The target is an XRE-family helix-turn-helix domain of a DNA-binding transcriptional regulator from Cyclobacteriaceae.

Target sequence: MNSKEQFGNKLTELRKGRNLTQVQLAERSGLDRPYISGIEQGKRNVSLEVIAKLAQALEIEIKTFFEE

Starting nanobody, numbered sequentially along the chain: QVQLVESGGGSVQAGGSLRLSCAASGSISSFDVVGWFRQAPGKEREGVAALLPEIDFEYYANSVKGRFTVSLDNAKNTVYLQMNSLKPEDTALYYCAASRDLFPFLLRAKEYAYWGQGTQVTVSA

Modelled complex:
Amino acid sequence: MNSKEQFGNKLTELRKGRNLTQVQLAERSGLDRPYISGIEQGKRNVSLEVIAKLAQALEIEIKTFFEE
Amino acid sequence: QVQLVESGGGSVQAGGSLRLSCAASGSISSFDVVGWFRQAPGKEREGVAALLPEIDFEYYANSVKGRFTVSLDNAKNTVYLQMNSLKPEDTALYYCAASRDLFPFLLRAKEYAYWGQGTQVTVSA
């Protein structure tokens, strides 16, 4: 599993843990739904700026993306 | 061609301290993640600490948390591992590693593309 797939799986886990759909996460983060779907499918590298937007939308600290 | 070179290893008695250095031939800030790994004889390589330089985020294995500190000196293009309160079980060959991609599990060696040759740390009882 490559780095993009690992991050995508982590995002899916965190999103579902908050009971959010991809559409709801998109609305909260200011990202579009196809972009979030691409991240979760492992098709995209994400910048730290994008990770910060996702963390804010999920109401978690950025470090949570990097904890096992 | 980027090279990582570790230094600062040596022998010390339990309770002592060592500081390891990882110097990069290119800019260390070009990496998204820098990590420290170790391998004791007959054991699998394990993650010790990681640093995300852009946000100064540090992550540690539970076995070293509170004793080890990772840091970056941009002016010297070097990442450090300060190892305090050393124990015999810290004896290992220590490696610096880096990646130009972000990934969630910072202590998983397979995610790192760039590796040094290692520096030996030996802690006597």

All structures and outcomes here were computed, and none was confirmed by experiment.

When P104A and R108Y were applied to the binder's CDR3, predicted binding went down. Neither this candidate nor the starting nanobody could be placed reliably on the target, so no contacts explained the drop.

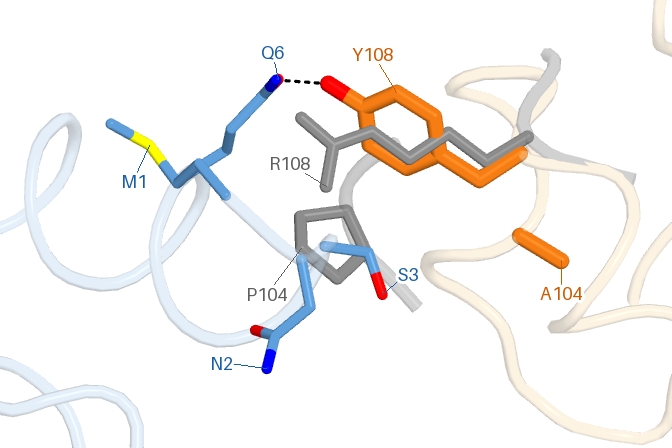
P104A and R108Y near target M1, S3 and Q6, with the old binder overlaid on the new pose (old side chains gray, new ones orange, target residues blue). Here and below, any dashes link polar atoms that lie close in one sampled model; some don't hold up in repeat predictions, and the text doesn't count them.

For L52R and I55T in CDR2, the computed verdict was unfavorable. Two greasy side chains became polar, but the binding mode remained uncertain and the cause could not be traced.

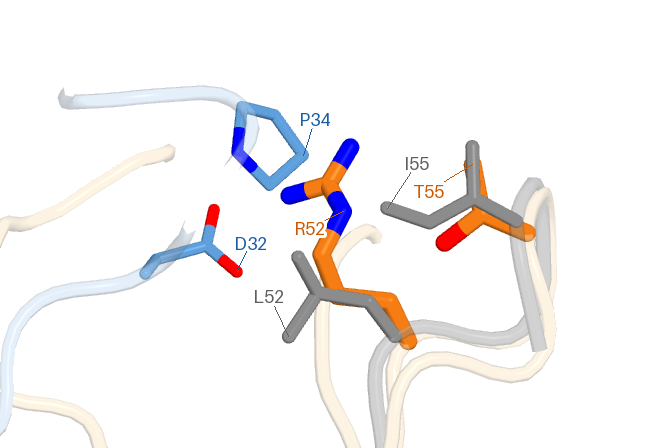
L52R and I55T beside target D32 and P34, with the old binder overlaid on the new pose.

Given I55W and F57Q, the model expected diminished binding. CDR2 gained an aromatic ring at one position and lost one at another, without settling on the target.

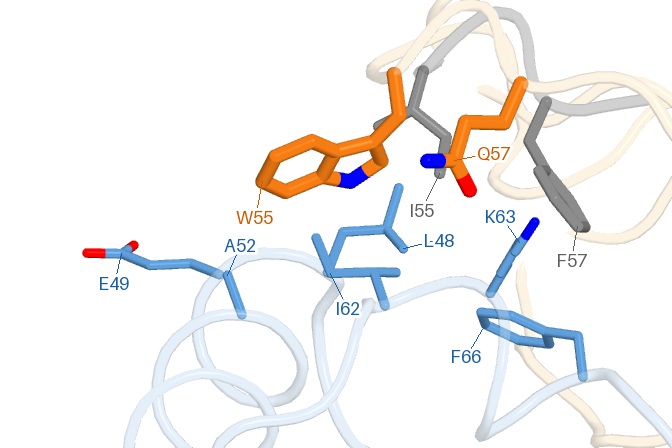
I55W and F57Q with target L48, I62, K63 and F66.

The milder CDR2 pair I55V and F57Y was likely detrimental too. Removing a methylene and adding a hydroxyl yielded no dependable complex to interpret.

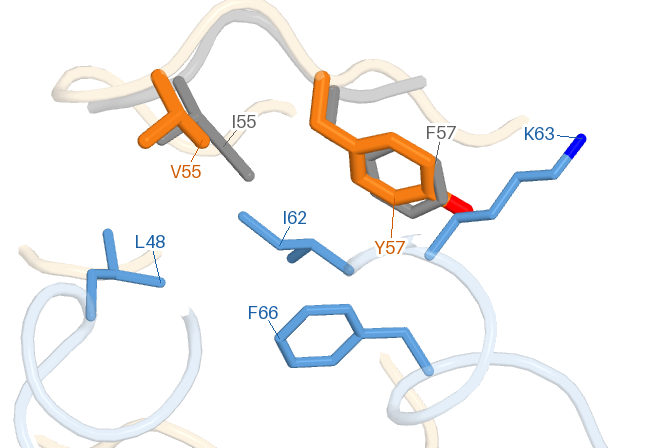
I55V and F57Y among target L48, I62, K63 and F66.

With Y59P in CDR2 and L106M in CDR3, predicted binding fell. Proline restricts the backbone while methionine is more flexible than leucine, but without a credible placement neither could be blamed.

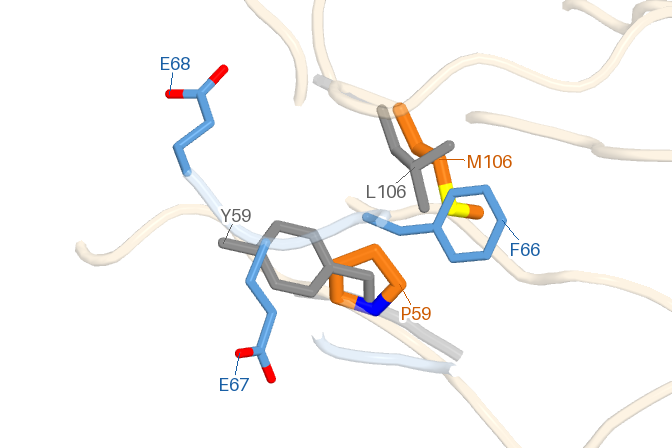
Y59P and L106M near target F66, E67 and E68.

When I55R in CDR2 and E111N in CDR3 were applied, predicted binding stayed about flat. Both made the binder more positive, and its position was still unresolved. The starting nanobody remained the working design.

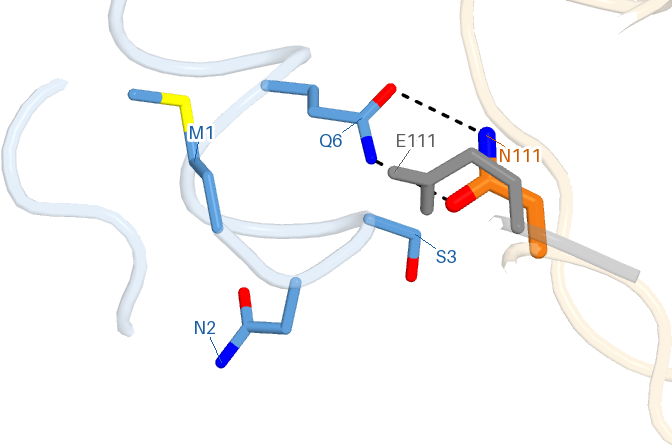
E111N beside target M1, N2, S3 and Q6.

For F105Y and E111N, both in CDR3, the computed verdict was strongly favorable, and a defined interface appeared. Binder Y105 lay against target Q6 and E68, while binder N111 hydrogen-bonded to that same Q6. Tyrosine's hydroxyl may suit these polar neighbors, and asparagine's amide can both donate and accept hydrogen bonds with glutamine. E111N had not helped alongside I55R, so the gain could have come from F105Y or from the combination. This candidate became the working design.

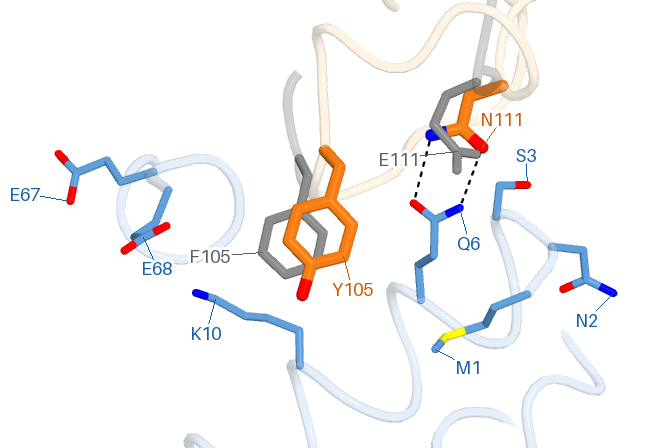
F105Y and E111N with target S3, Q6, K10, E67 and E68.

Given L52I in CDR2 and D101A in CDR3, the model expected improved binding. Binder I52 rested against target F66 as leucine had, and binder A101, like the aspartate before it, only grazed target N45. The unchanged contacts did not explain the gain, though a better fit to the ring or the removal of a charge at the rim was plausible. Both mutations were carried forward.

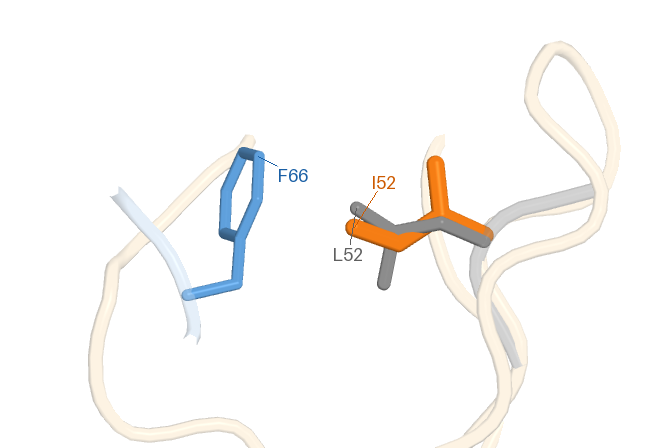
L52I next to target F66.

P104T and L106P in CDR3 were likely very detrimental relative to the working design. Binder P104 had nestled against target Q6, F7 and K10, and binder L106 against target F66. Afterward, the complex could no longer be modelled reliably. Moving the proline may have reshaped the loop as well as removing nonpolar contact.

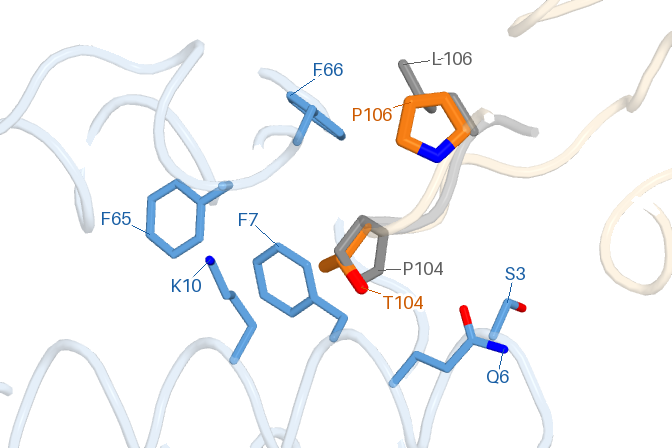
P104T and L106P among target Q6, F7, K10, F65 and F66.

With L102F and R108W in CDR3, predicted binding rose. Binder F102 kept leucine's partners, target L48, I51 and F66, and its larger ring may have covered this hydrophobic patch more fully. Binder R108 had scarcely reached target Q6, whereas W108 lay against it, offering a broad, flat surface. Neither mutation was tested alone, and both joined the working design.

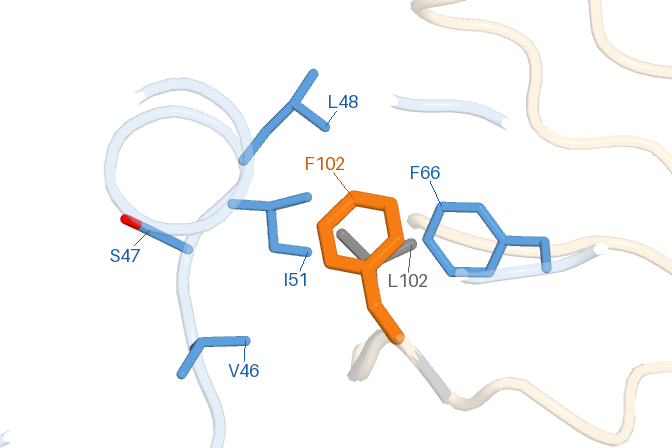
L102F facing target V46, L48, I51 and F66.

When L106I and N111H were applied to CDR3, predicted binding went down sharply. Binder I106 retained contact with target F66, and both it and binder Y105 formed main-chain hydrogen bonds with that residue. Binder H111 hydrogen-bonded to target S3 and touched target Q6, but asparagine's hydrogen bond to Q6 was gone. Binder Y105 and W108 also left Q6, while contact with target E67 passed from binder F57 to Y59. The new hydrogen bonds apparently did not repay the disruption around Q6.

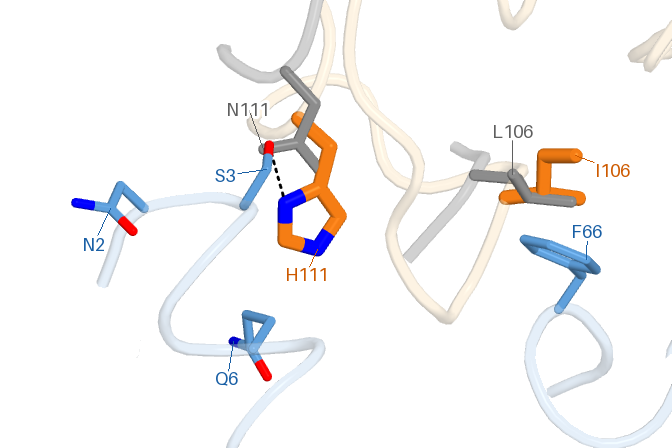
L106I and N111H with target N2, S3, Q6 and F66.

For I52W in CDR2 and W108Y in CDR3, the computed verdict was strongly unfavorable. Binder I52 had touched target F66 and binder W108 target Q6, but this candidate had no trustworthy placement. Tryptophan may have been too bulky at 52, or tyrosine a poor substitute for the broader ring at 108.

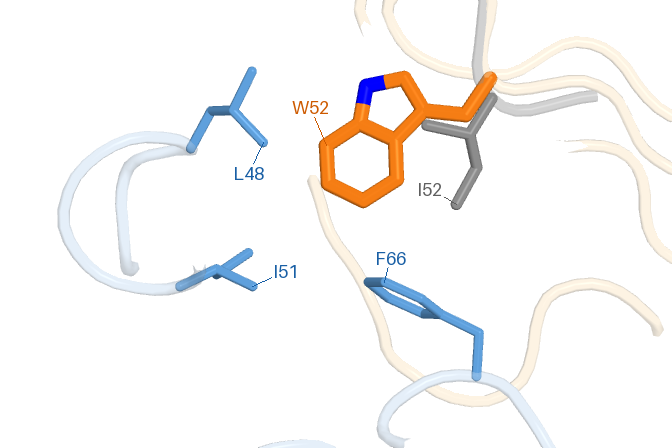
I52W beside target L48, I51 and F66.

Given F57K in CDR2 and Y105H in CDR3, the model expected greatly diminished binding. Binder F57 had spanned target K63, F66 and E67, whereas lysine found no lasting partner. Binder H105 still touched target Q6 but no longer E68. Binder Y59 gained contact with target F66, which seemingly could not make up for the lost aromatic surface.

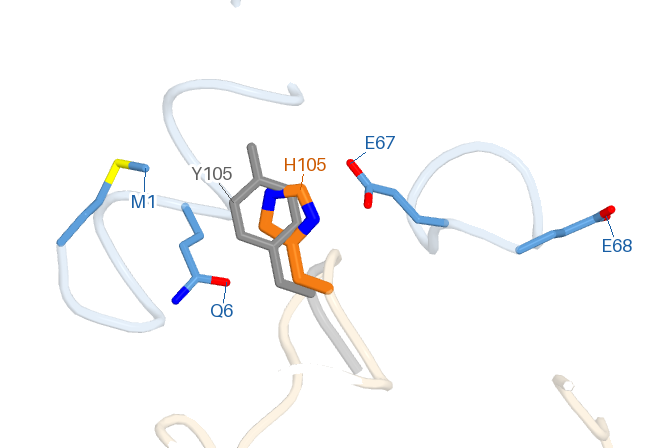
Y105H near target M1, Q6, E67 and E68.

P104S and W108S in CDR3 were likely highly detrimental. Binder S104 traded proline's contacts with target Q6, F7 and K10 for a hydrogen bond to the backbone of target F65. Binder S108 lost hold of target Q6, although the backbone of binder Y105 gained a hydrogen bond to it. Two small polar side chains probably buried too little surface to replace the rings.

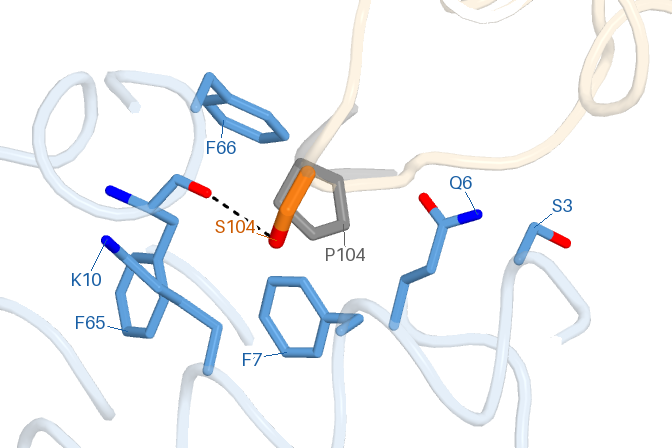
P104S with target Q6, F7, K10, F65 and F66.

With Y59R in CDR2 and P104Y in CDR3, predicted binding fell steeply. Binder Y59 had only brushed target F66 and E68, while R59 hydrogen-bonded to the F66 backbone and formed a salt bridge with E68. Binder Y104 touched target Q6, K10, F66 and E67 and added hydrogen bonds to Q6 and the E67 backbone, but lost proline's contact with target F7. Elsewhere, binder Y105, L106 and W108 parted from target E68, F66 and Q6, respectively. The larger side chains seemed to win their contacts at their neighbors' expense.

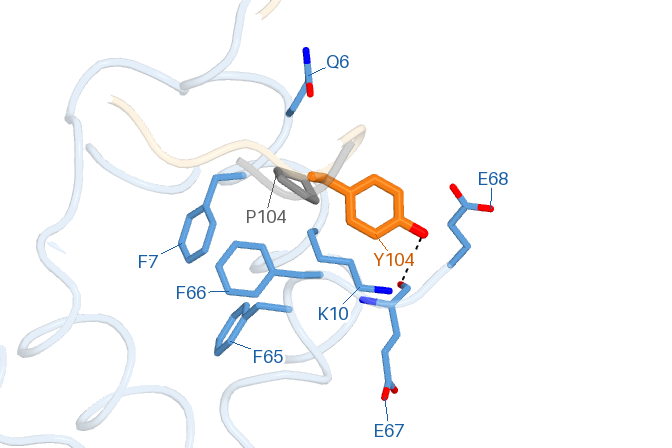
P104Y among target Q6, F7, K10, F66, E67 and E68.

When P104I and Y105T were applied to CDR3, predicted binding dropped a long way. The binder's original pair had covered target Q6, F7, K10 and E68, and the new pair left the binding mode uncertain. Two adjacent beta-branched residues may have disfavored the loop's shape, besides removing the tyrosine ring.

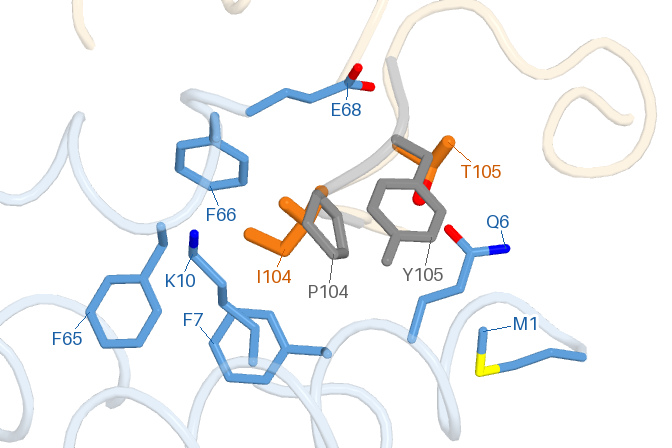
P104I and Y105T near target Q6, F7, K10 and E68, with the variant overlaid on the earlier design's pose.

For P104Q and N111Q in CDR3, the computed verdict was markedly unfavorable, and no reliable complex emerged. Glutamine lacks the rigidity of binder P104, and at 111 its extra methylene may have misplaced the amide that had bonded to target Q6.

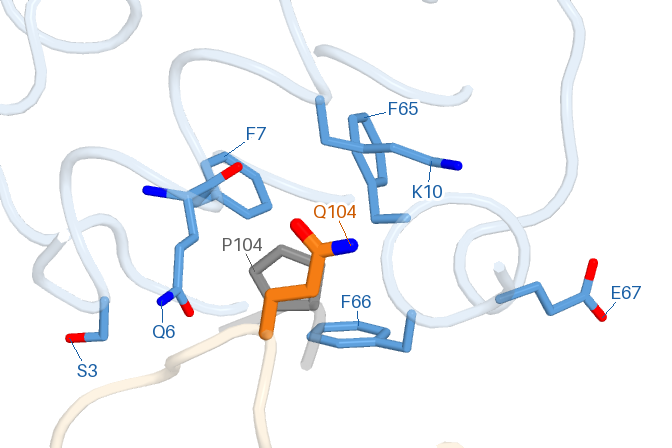
P104Q beside target Q6, F7, K10, F65 and F66.

The best design overall was therefore the working design completed by L102F and R108W, which also carried L52I, D101A, F105Y and E111N. It was predicted to bind far better than the start, with moderate confidence in its interface.

Final sequence: QVQLVESGGGSVQAGGSLRLSCAASGSISSFDVVGWFRQAPGKEREGVAALIPEIDFEYYANSVKGRFTVSLDNAKNTVYLQMNSLKPEDTALYYCAASRAFFPYLLWAKNYAYWGQGTQVTVSA

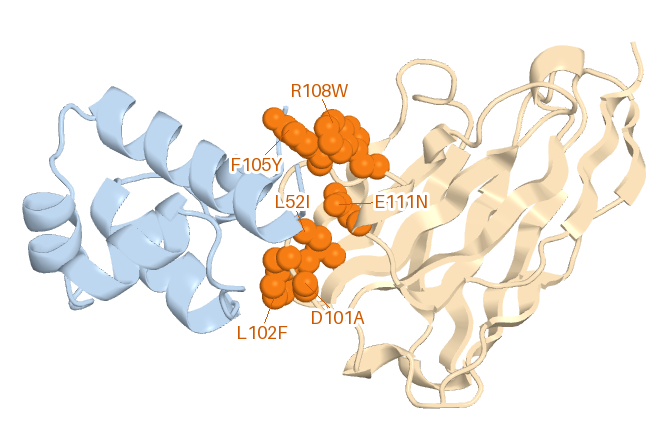
The final complex, with the target pale blue, the binder pale orange and side chains that differ from the start as orange spheres.

The predictions favored a binder that covered two areas of this target. The first, the hydrophobic patch of target L48, I51 and F66, suited nonpolar side chains: binder F102 across all three, compact I52 and L106 against F66, and I55 against L48, which binder E54 also touched. An aromatic binder F57 extended the cover from target F66 to K63 and E67.

The second area centered on target Q6. Here the predictions favored a rigid proline at binder 104, also touching target F7 and K10, large aromatics at 105 and 108, and a short amide at 111 to hydrogen-bond with Q6. Binder F103 against target S3, and a hydrogen bond from binder K110 to the target M1 backbone, completed this side.

The predictions disfavored candidates that replaced binder P104 or L106, shrank the rings at 105 or 108, put tryptophan at 52 or lysine at 57, or enlarged N111, although mutations always came in pairs and individual blame remained uncertain. Extra hydrogen bonds, and even a salt bridge, did not improve predicted binding when existing close contacts with target Q6, F7 or F66 were lost.